# Shaping a minibinder for a HEAT repeat protein

The target is a HEAT repeat domain-containing protein from Actinomycetota, possibly a single domain of it.

Target sequence: MMLGLERRRLIRALVDGDEAERWAAAQALSGRSDRRTVRSVERILEDGGEDAPRAAAAYVLGFSGEIDAAALLARTLADREESVVVRAYAAEALGHLLQYETVLAEVRAAIRGGLRDPAAEVRFWSAFAAGVLGLQETHPHLVHLADTDGNEIAGWWTVAEEAEWALRVLNGEEDPPLPQRA

Starting binder, 69 residues: MKLYKTVYKRIFMRLGLEELEKLVKIFEKLKKKFEENNVDIKSEAYILFMTIFEALKEVYEEEKEEAEK

Backbone model:
Amino acid sequence: MMLGLERRRLIRALVDGDEAERWAAAQALSGRSDRRTVRSVERILEDGGEDAPRAAAAYVLGFSGEIDAAALLARTLADREESVVVRAYAAEALGHLLQYETVLAEVRAAIRGGLRDPAAEVRFWSAFAAGVLGLQETHPHLVHLADTDGNEIAGWWTVAEEAEWALRVLNGEEDPPLPQRA
Amino acid sequence: MKLYKTVYKRIFMRLGLEELEKLVKIFEKLKKKFEENNVDIKSEAYILFMTIFEALKEVYEEEKEEAEK
Repeated sequence: MMLGLERRRLIRALVDGDEAERWAAAQALSGRSDRRTVRSVERILEDGGEDAPRAAAAYVLGFSGEIDAAALLARTLADREESVVVRAYAAEALGHLLQYETVLAEVRAAIRGGLRDPAAEVRFWSAFAAGVLGLQETHPHLVHLADTDGNEIAGWWTVAEEAEWALRVLNGEEDPPLPQRA
Repeated sequence: MKLYKTVYKRIFMRLGLEELEKLVKIFEKLKKKFEENNVDIKSEAYILFMTIFEALKEVYEEEKEEAEK
């Protein structure tokens, strides 16, 4: 439910804005389920370009309510040629997008792969997604990460701490407390 | 229905203090409108709204305390 001029302005800010303008546009676009807006954001992620606009596009898709975007996000997460920042935001976006939805095999496989990603940020956000999406098959690898992965994510906490949080969610705890930020 | 307040806290933790303060004011106005319309406080919509608002307020207070150091 967004006027065409405002939509175009926000999409332009997402692509061409500085960091602050881009994330303000991402927040304004989030929660808008207009198909035209969602398709424009998908094209930003699909069509290649700068990592920062594409990461912001993945974030927006996580709050779009458009479940069909999950396949694009899963392919993005699984693409090892894709930059770390874009893969990490795709993992996070899947967790937000699919919380109350059936999670299809392609998405489950992408998240399992993300738990083993060479980049700590991707492992962190894949652990988030595994927990909030209830992916019980990931439990043994989350235990491994919780025991071994002390890599700290700037502004957050360690992969191990995130895996531990995800395990508590999988084990049935409602709303386990977040670890302390570093 | 499981509502994960801590998931919403992660969203707000990416925001600055000024942005958080603006959102708190918006949510307070929305809460007043719900109350004026006698919203069913057991409805899923109201419970979700309050879960989000609680997450927002927690993050806002944490950021205020951090800024005062």

The target's site combines aromatic residues, including Tyr89, Phe128 and Trp156, with the charged Glu92, Glu162, Asp175 and Arg181. The binder meets it mainly through its first helix.

Each design mutates the best binder so far, called the template. All structures and binding effects here come from computation, not measurement.

## T6D+V7S+M13F+E63S

Q: The binder's Thr6 hydrogen-bonds to target Asp175, its Val7 rests on target Phe128, its Met13 on target Trp156 and Trp157, and its Glu63 pairs with target Arg181. Does T6D+V7S+M13F+E63S make a better or a worse binder?

A: A far worse one, by prediction, with no reliable pose. Aspartate may repel target Asp175, but the mutations cannot be judged separately.

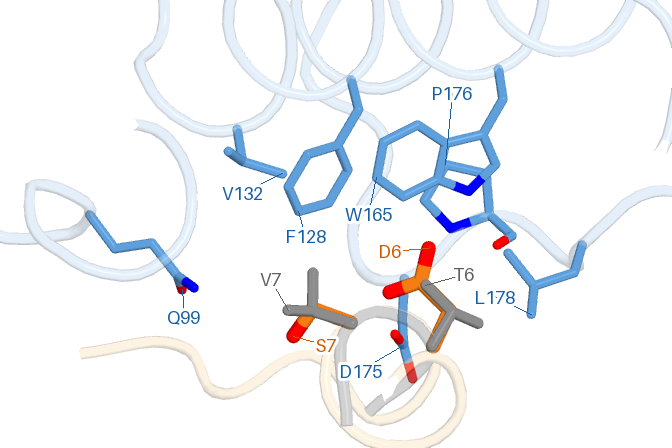
T6D and V7S overlaid on the template's pose, with old side chains gray, new ones orange, and target residues including Phe128 and Asp175 blue. Dashes in these pictures mark polar contacts in a single prediction; the text goes by what most predictions agree on, which may be fewer bonds.

## L3I+K5R+K9R+I11Q

Q: Binder Leu3 and Lys9 only graze the target, while the binder's Lys5 backbone bonds to target Asp175 and its Ile11 sits against target Phe63 and His96. Does L3I+K5R+K9R+I11Q reduce affinity?

A: Yes, predicted affinity decreases, and the binder's placement is uncertain. Polar glutamine may suit that aromatic patch poorly.

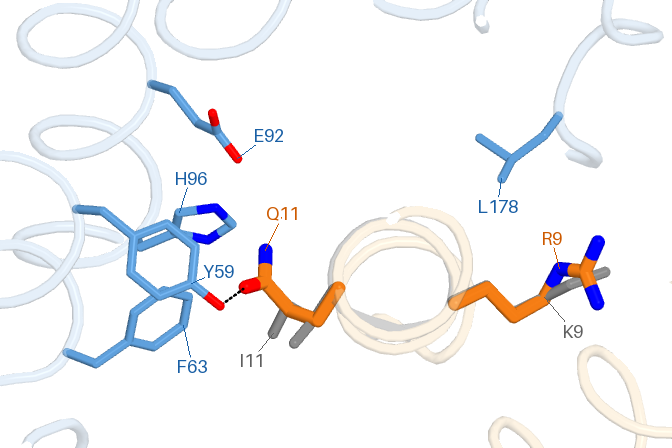
I11Q and K9R with target Phe63, His96 and Leu178.

## R14S

Q: Binder Arg14 forms a salt bridge with target Glu92, hydrogen-bonds to target Tyr89 and lies against target Trp156. Can R14S out-bind the template?

A: No, it is predicted to fall short. No dependable pose emerges, but serine presumably lacks the reach and charge for those contacts.

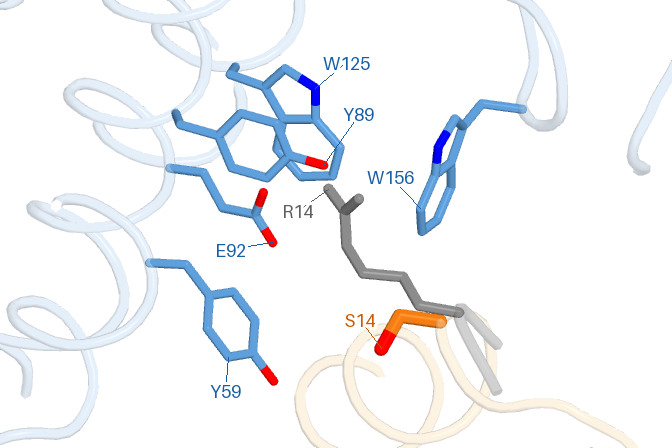
R14S with target Tyr89, Glu92 and Trp156.

## Y4L+V7L+R10I+R14W

Q: Binder Tyr4 and Val7 touch target Val169 and Phe128 respectively, while binder Arg10 and Arg14 pair with target Glu162 and Glu92. Up, down or flat: where does Y4L+V7L+R10I+R14W send binding?

A: Sharply down, in the model, leaving the new contacts unresolved. Removing both salt bridges together is a plausible cause.

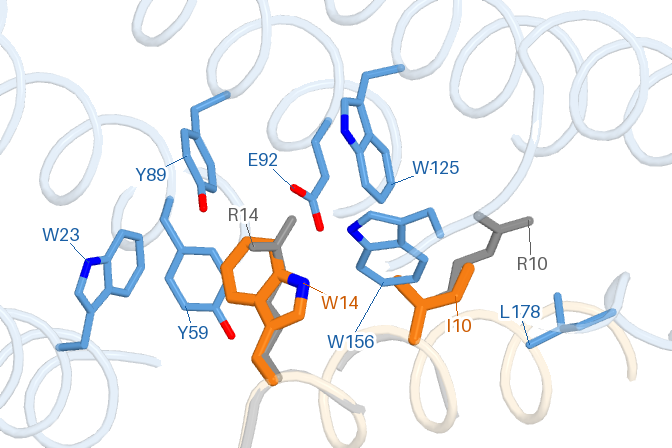
R10I and R14W overlaid on the template's pose, near target Glu92, Trp125 and Trp156.

## R10K+I11T+L15S+E63Q

Q: Binder Arg10 and Glu63 form salt bridges, binder Ile11 meets target Phe63, and binder Leu15 brushes target Gln27. Is binding preserved, improved or reduced following R10K+I11T+L15S+E63Q?

A: Predicted binding is greatly reduced, without a trustworthy pose. Keeping a positive charge at binder position 10 apparently cannot offset the combined changes.

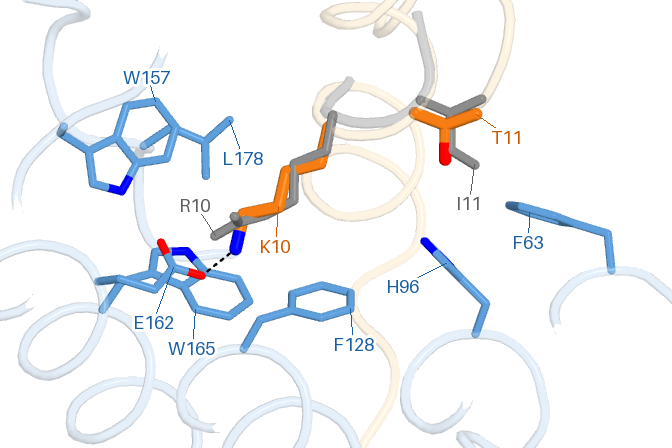
R10K and I11T with target Phe63, Phe128 and Glu162.

## I11V+R14E

Q: Binder Ile11 contacts target Phe63 and His96, and binder Arg14 pairs with target Glu92. What happens if we go with I11V+R14E?

A: Computed binding gets much weaker. The geometry is uncertain, but glutamate would probably repel target Glu92, and the smaller valine may lose packing.

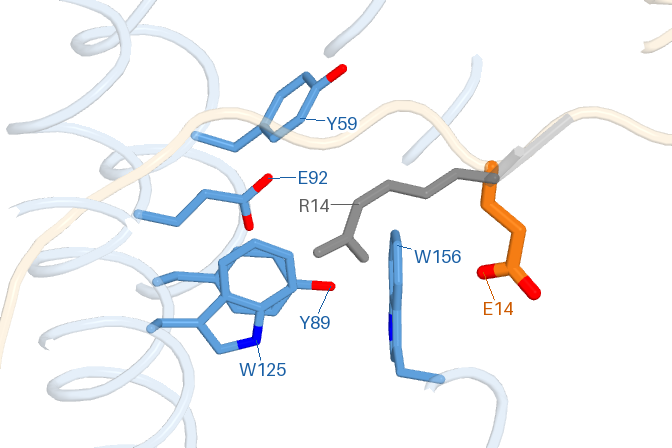
R14E overlaid on the template's pose, beside target Tyr89 and Glu92.

## T6R

Q: Binder Thr6 hydrogen-bonds to target Asp175 and nestles against target Leu178. Would you expect a better or a worse binder from T6R?

A: A worse binder is predicted, with no settled placement. Despite the acidic neighbours, arginine may be too long to fit against this target loop.

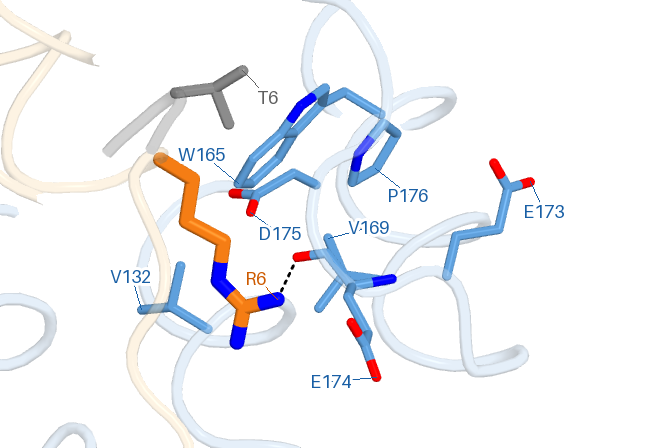
T6R with target Trp165, Glu174 and Asp175.

## L15F

Q: Binder Leu15, in the loop after the first helix, scarcely reaches target Gln27. Does L15F reduce affinity?

A: No, predicted affinity increases, and this becomes the template. The larger ring lies against target Gln27, probably filling space that leucine leaves open. Binder Tyr4, Thr6 and Lys9 also gain packing along the target's Asp175 loop.

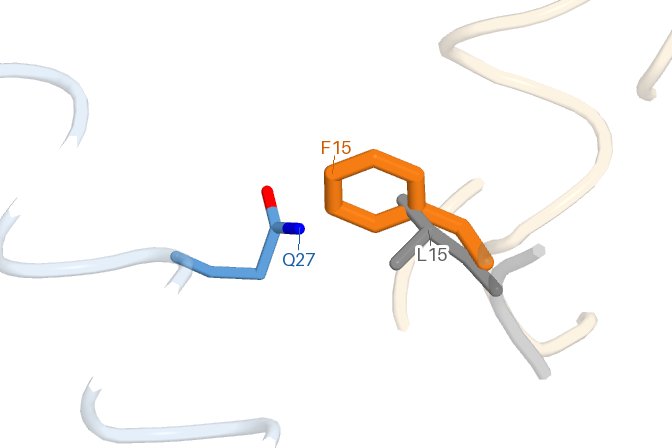
L15F with target Gln27.

## F15L+E63L

Q: Binder Phe15 rests on target Gln27, and binder Glu63 pairs with target Arg181. Can F15L+E63L out-bind the template?

A: No, it falls short in the model. Binder Leu15 still meets target Gln27, but binder Leu63 makes no lasting contact. Losing the ring and the salt bridge may both matter.

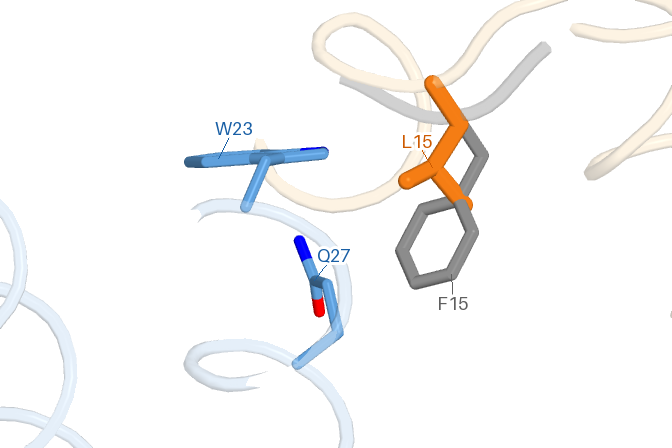
F15L with target Trp23 and Gln27.

## Y4L+T6S

Q: Binder Tyr4 leans on target Val169 and Asp175, and binder Thr6 hydrogen-bonds to that aspartate. Does Y4L+T6S leave binding up, down or flat?

A: About flat, by prediction, so the template stays. Binder Leu4 only skims target Tyr100, while binder Ser6 keeps the aspartate bonds, touches target Trp165 and bonds to the target's Pro176 backbone. Gains and losses may cancel.

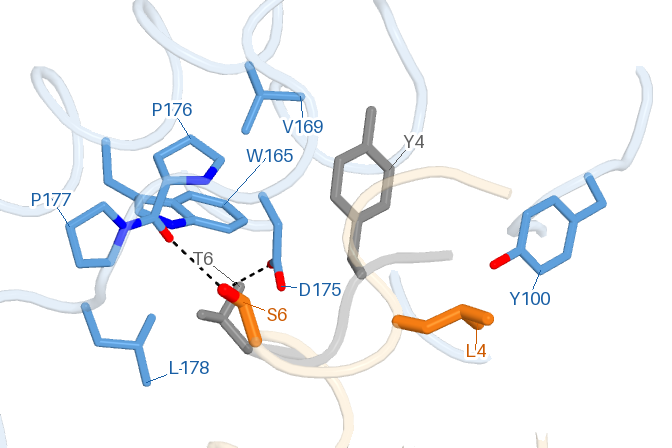
Y4L and T6S with target Val169, Asp175 and Pro176.

## K2R+Y4L+R10I+E63D

Q: Binder Lys2 hardly engages the target, binder Tyr4 contacts target Val169, and binder Arg10 and Glu63 pair with target Glu162 and Arg181. Is binding preserved, improved or reduced following K2R+Y4L+R10I+E63D?

A: Predicted binding improves, and all four mutations carry forward. Binder Arg2 bonds to the backbones of target Val169 and Asp175. Binder Ile10 loses the salt bridge but sits among target Trp125, Phe128 and Trp156. Binder Asp63 retains its ion pair, while binder Leu4 disengages. The new bonds may help, though no mutation earns sole credit.

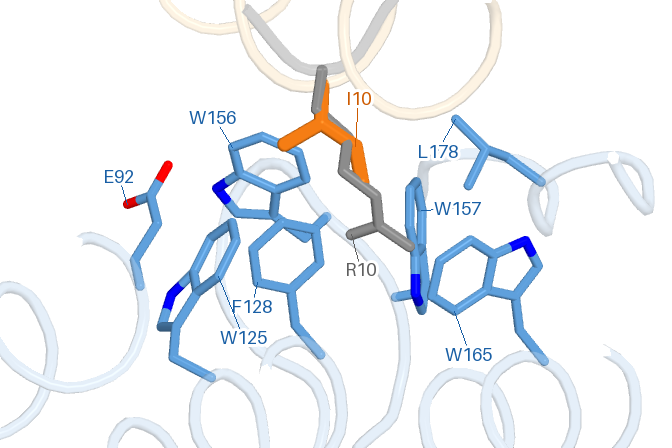
R10I with target Trp125, Phe128 and Trp156.

## L3M+E19I

Q: Binder Leu3 touches target Val169, and binder Glu19, in the second helix, hydrogen-bonds to target Trp23. What happens with L3M+E19I?

A: Modelled binding gets far weaker. Binder Met3 additionally reaches target Val132, but binder Ile19 loses contact and binder Met13 leaves target Leu178. The missing hydrogen bond may contribute, though these contacts hardly explain so large a drop.

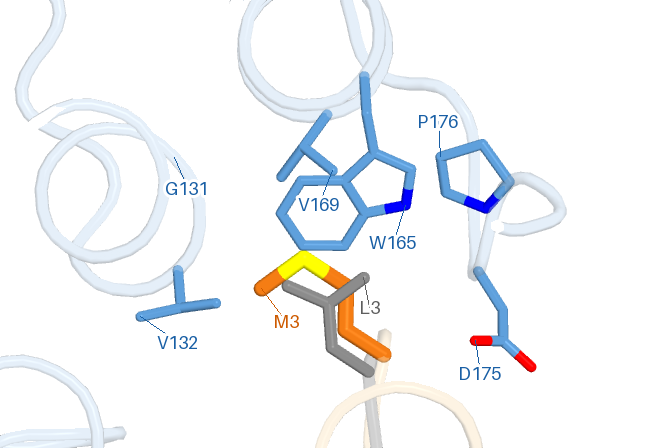
L3M with target Val132 and Val169.

## I10R

Q: Binder Ile10 lies among target Trp125, Phe128, Trp156 and Leu178. Does I10R give a better or a worse binder?

A: Neither; predicted binding stays comparable, and the template keeps isoleucine. Arginine regains the salt bridge to target Glu162, but binder Thr6 and Met13 lose some packing, perhaps offsetting it.

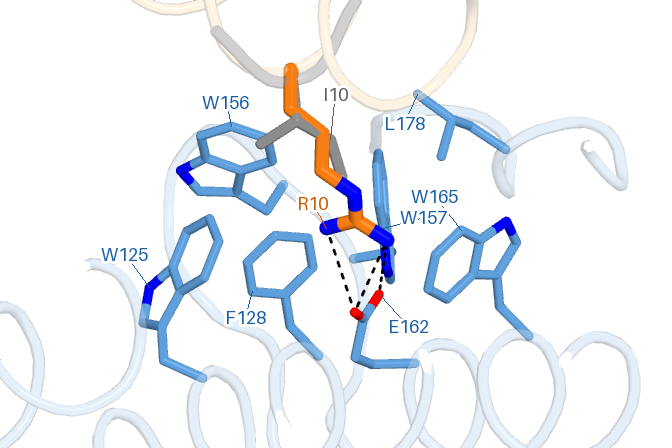
I10R with target Phe128, Trp156 and Glu162.

## T6S+L48D

Q: Binder Thr6 bonds to target Asp175, while binder Leu48, in the third helix, has no stable target contact. Does T6S+L48D reduce affinity?

A: No, computed affinity increases, and both mutations join the template. Binder Ser6 adds a hydrogen bond to the target's Pro176 backbone, and binder Lys5 recovers its backbone bond to target Asp175. Serine may fit this loop more closely, although an indirect effect of L48D remains possible.

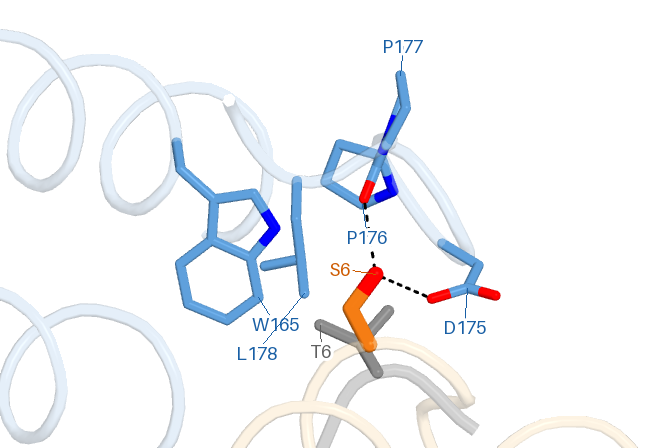
T6S with target Trp165, Asp175 and Pro176.

## M1K+I10R

Q: Binder Met1 rests on target Tyr100, and binder Ile10 on target Phe128 and Trp156. Can M1K+I10R out-bind the template?

A: Yes, it is predicted to, and both mutations are kept. Binder Lys1 makes a backbone hydrogen bond to target Tyr100, and binder Arg10 pairs with target Glu162. Since I10R alone ties on the previous template, the gain may depend on M1K or the changed surroundings.

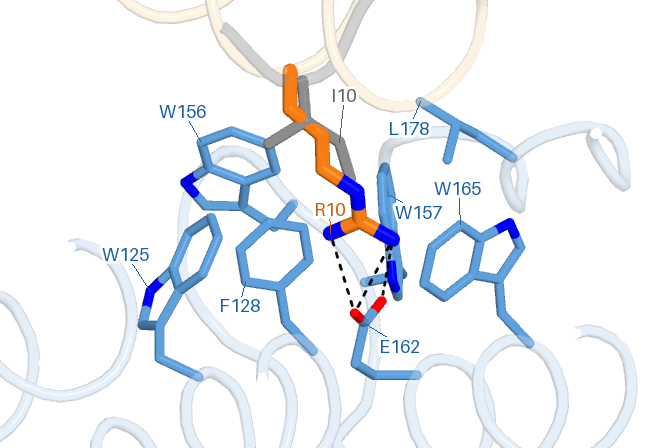
I10R with target Phe128, Glu162 and Trp165.

## What the target wants

The best design carries M1K+K2R+Y4L+T6S+L15F+L48D+E63D and is predicted to bind far better than the start, with a confidently modelled interface.

Its sequence: KRLLKSVYKRIFMRFGLEELEKLVKIFEKLKKKFEENNVDIKSEAYIDFMTIFEALKEVYEEDKEEAEK

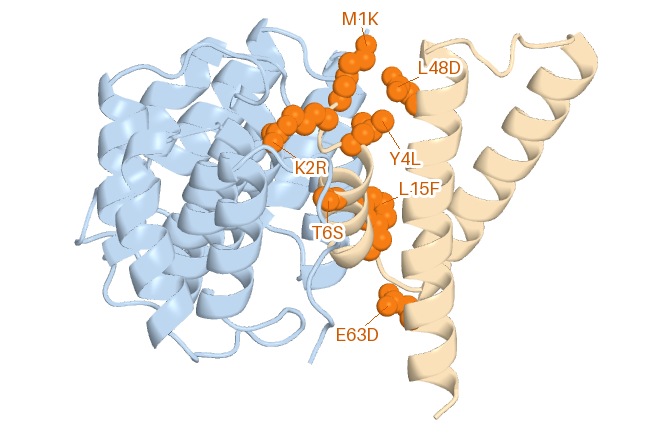
The whole complex, with the target pale blue, the binder pale orange and side chains that differ from the start as orange spheres.

The predictions favor arginine at binder position 14, where it combines charge pairing with target Glu92 and aromatic packing. Binder position 10 accepts arginine or isoleucine, both of which cover target Phe128 and Trp156. Binder position 6 suits a small hydroxyl side chain beside target Asp175, and phenylalanine beats leucine at binder position 15.

On weaker evidence from combined mutations, they favor keeping the binder's hydrophobic Ile11 and Met13, its Glu19, and an acid at its position 63 facing target Arg181. They argue against serine at binder position 14 and arginine at position 6, and probably against an acid at either, since both face acidic target residues.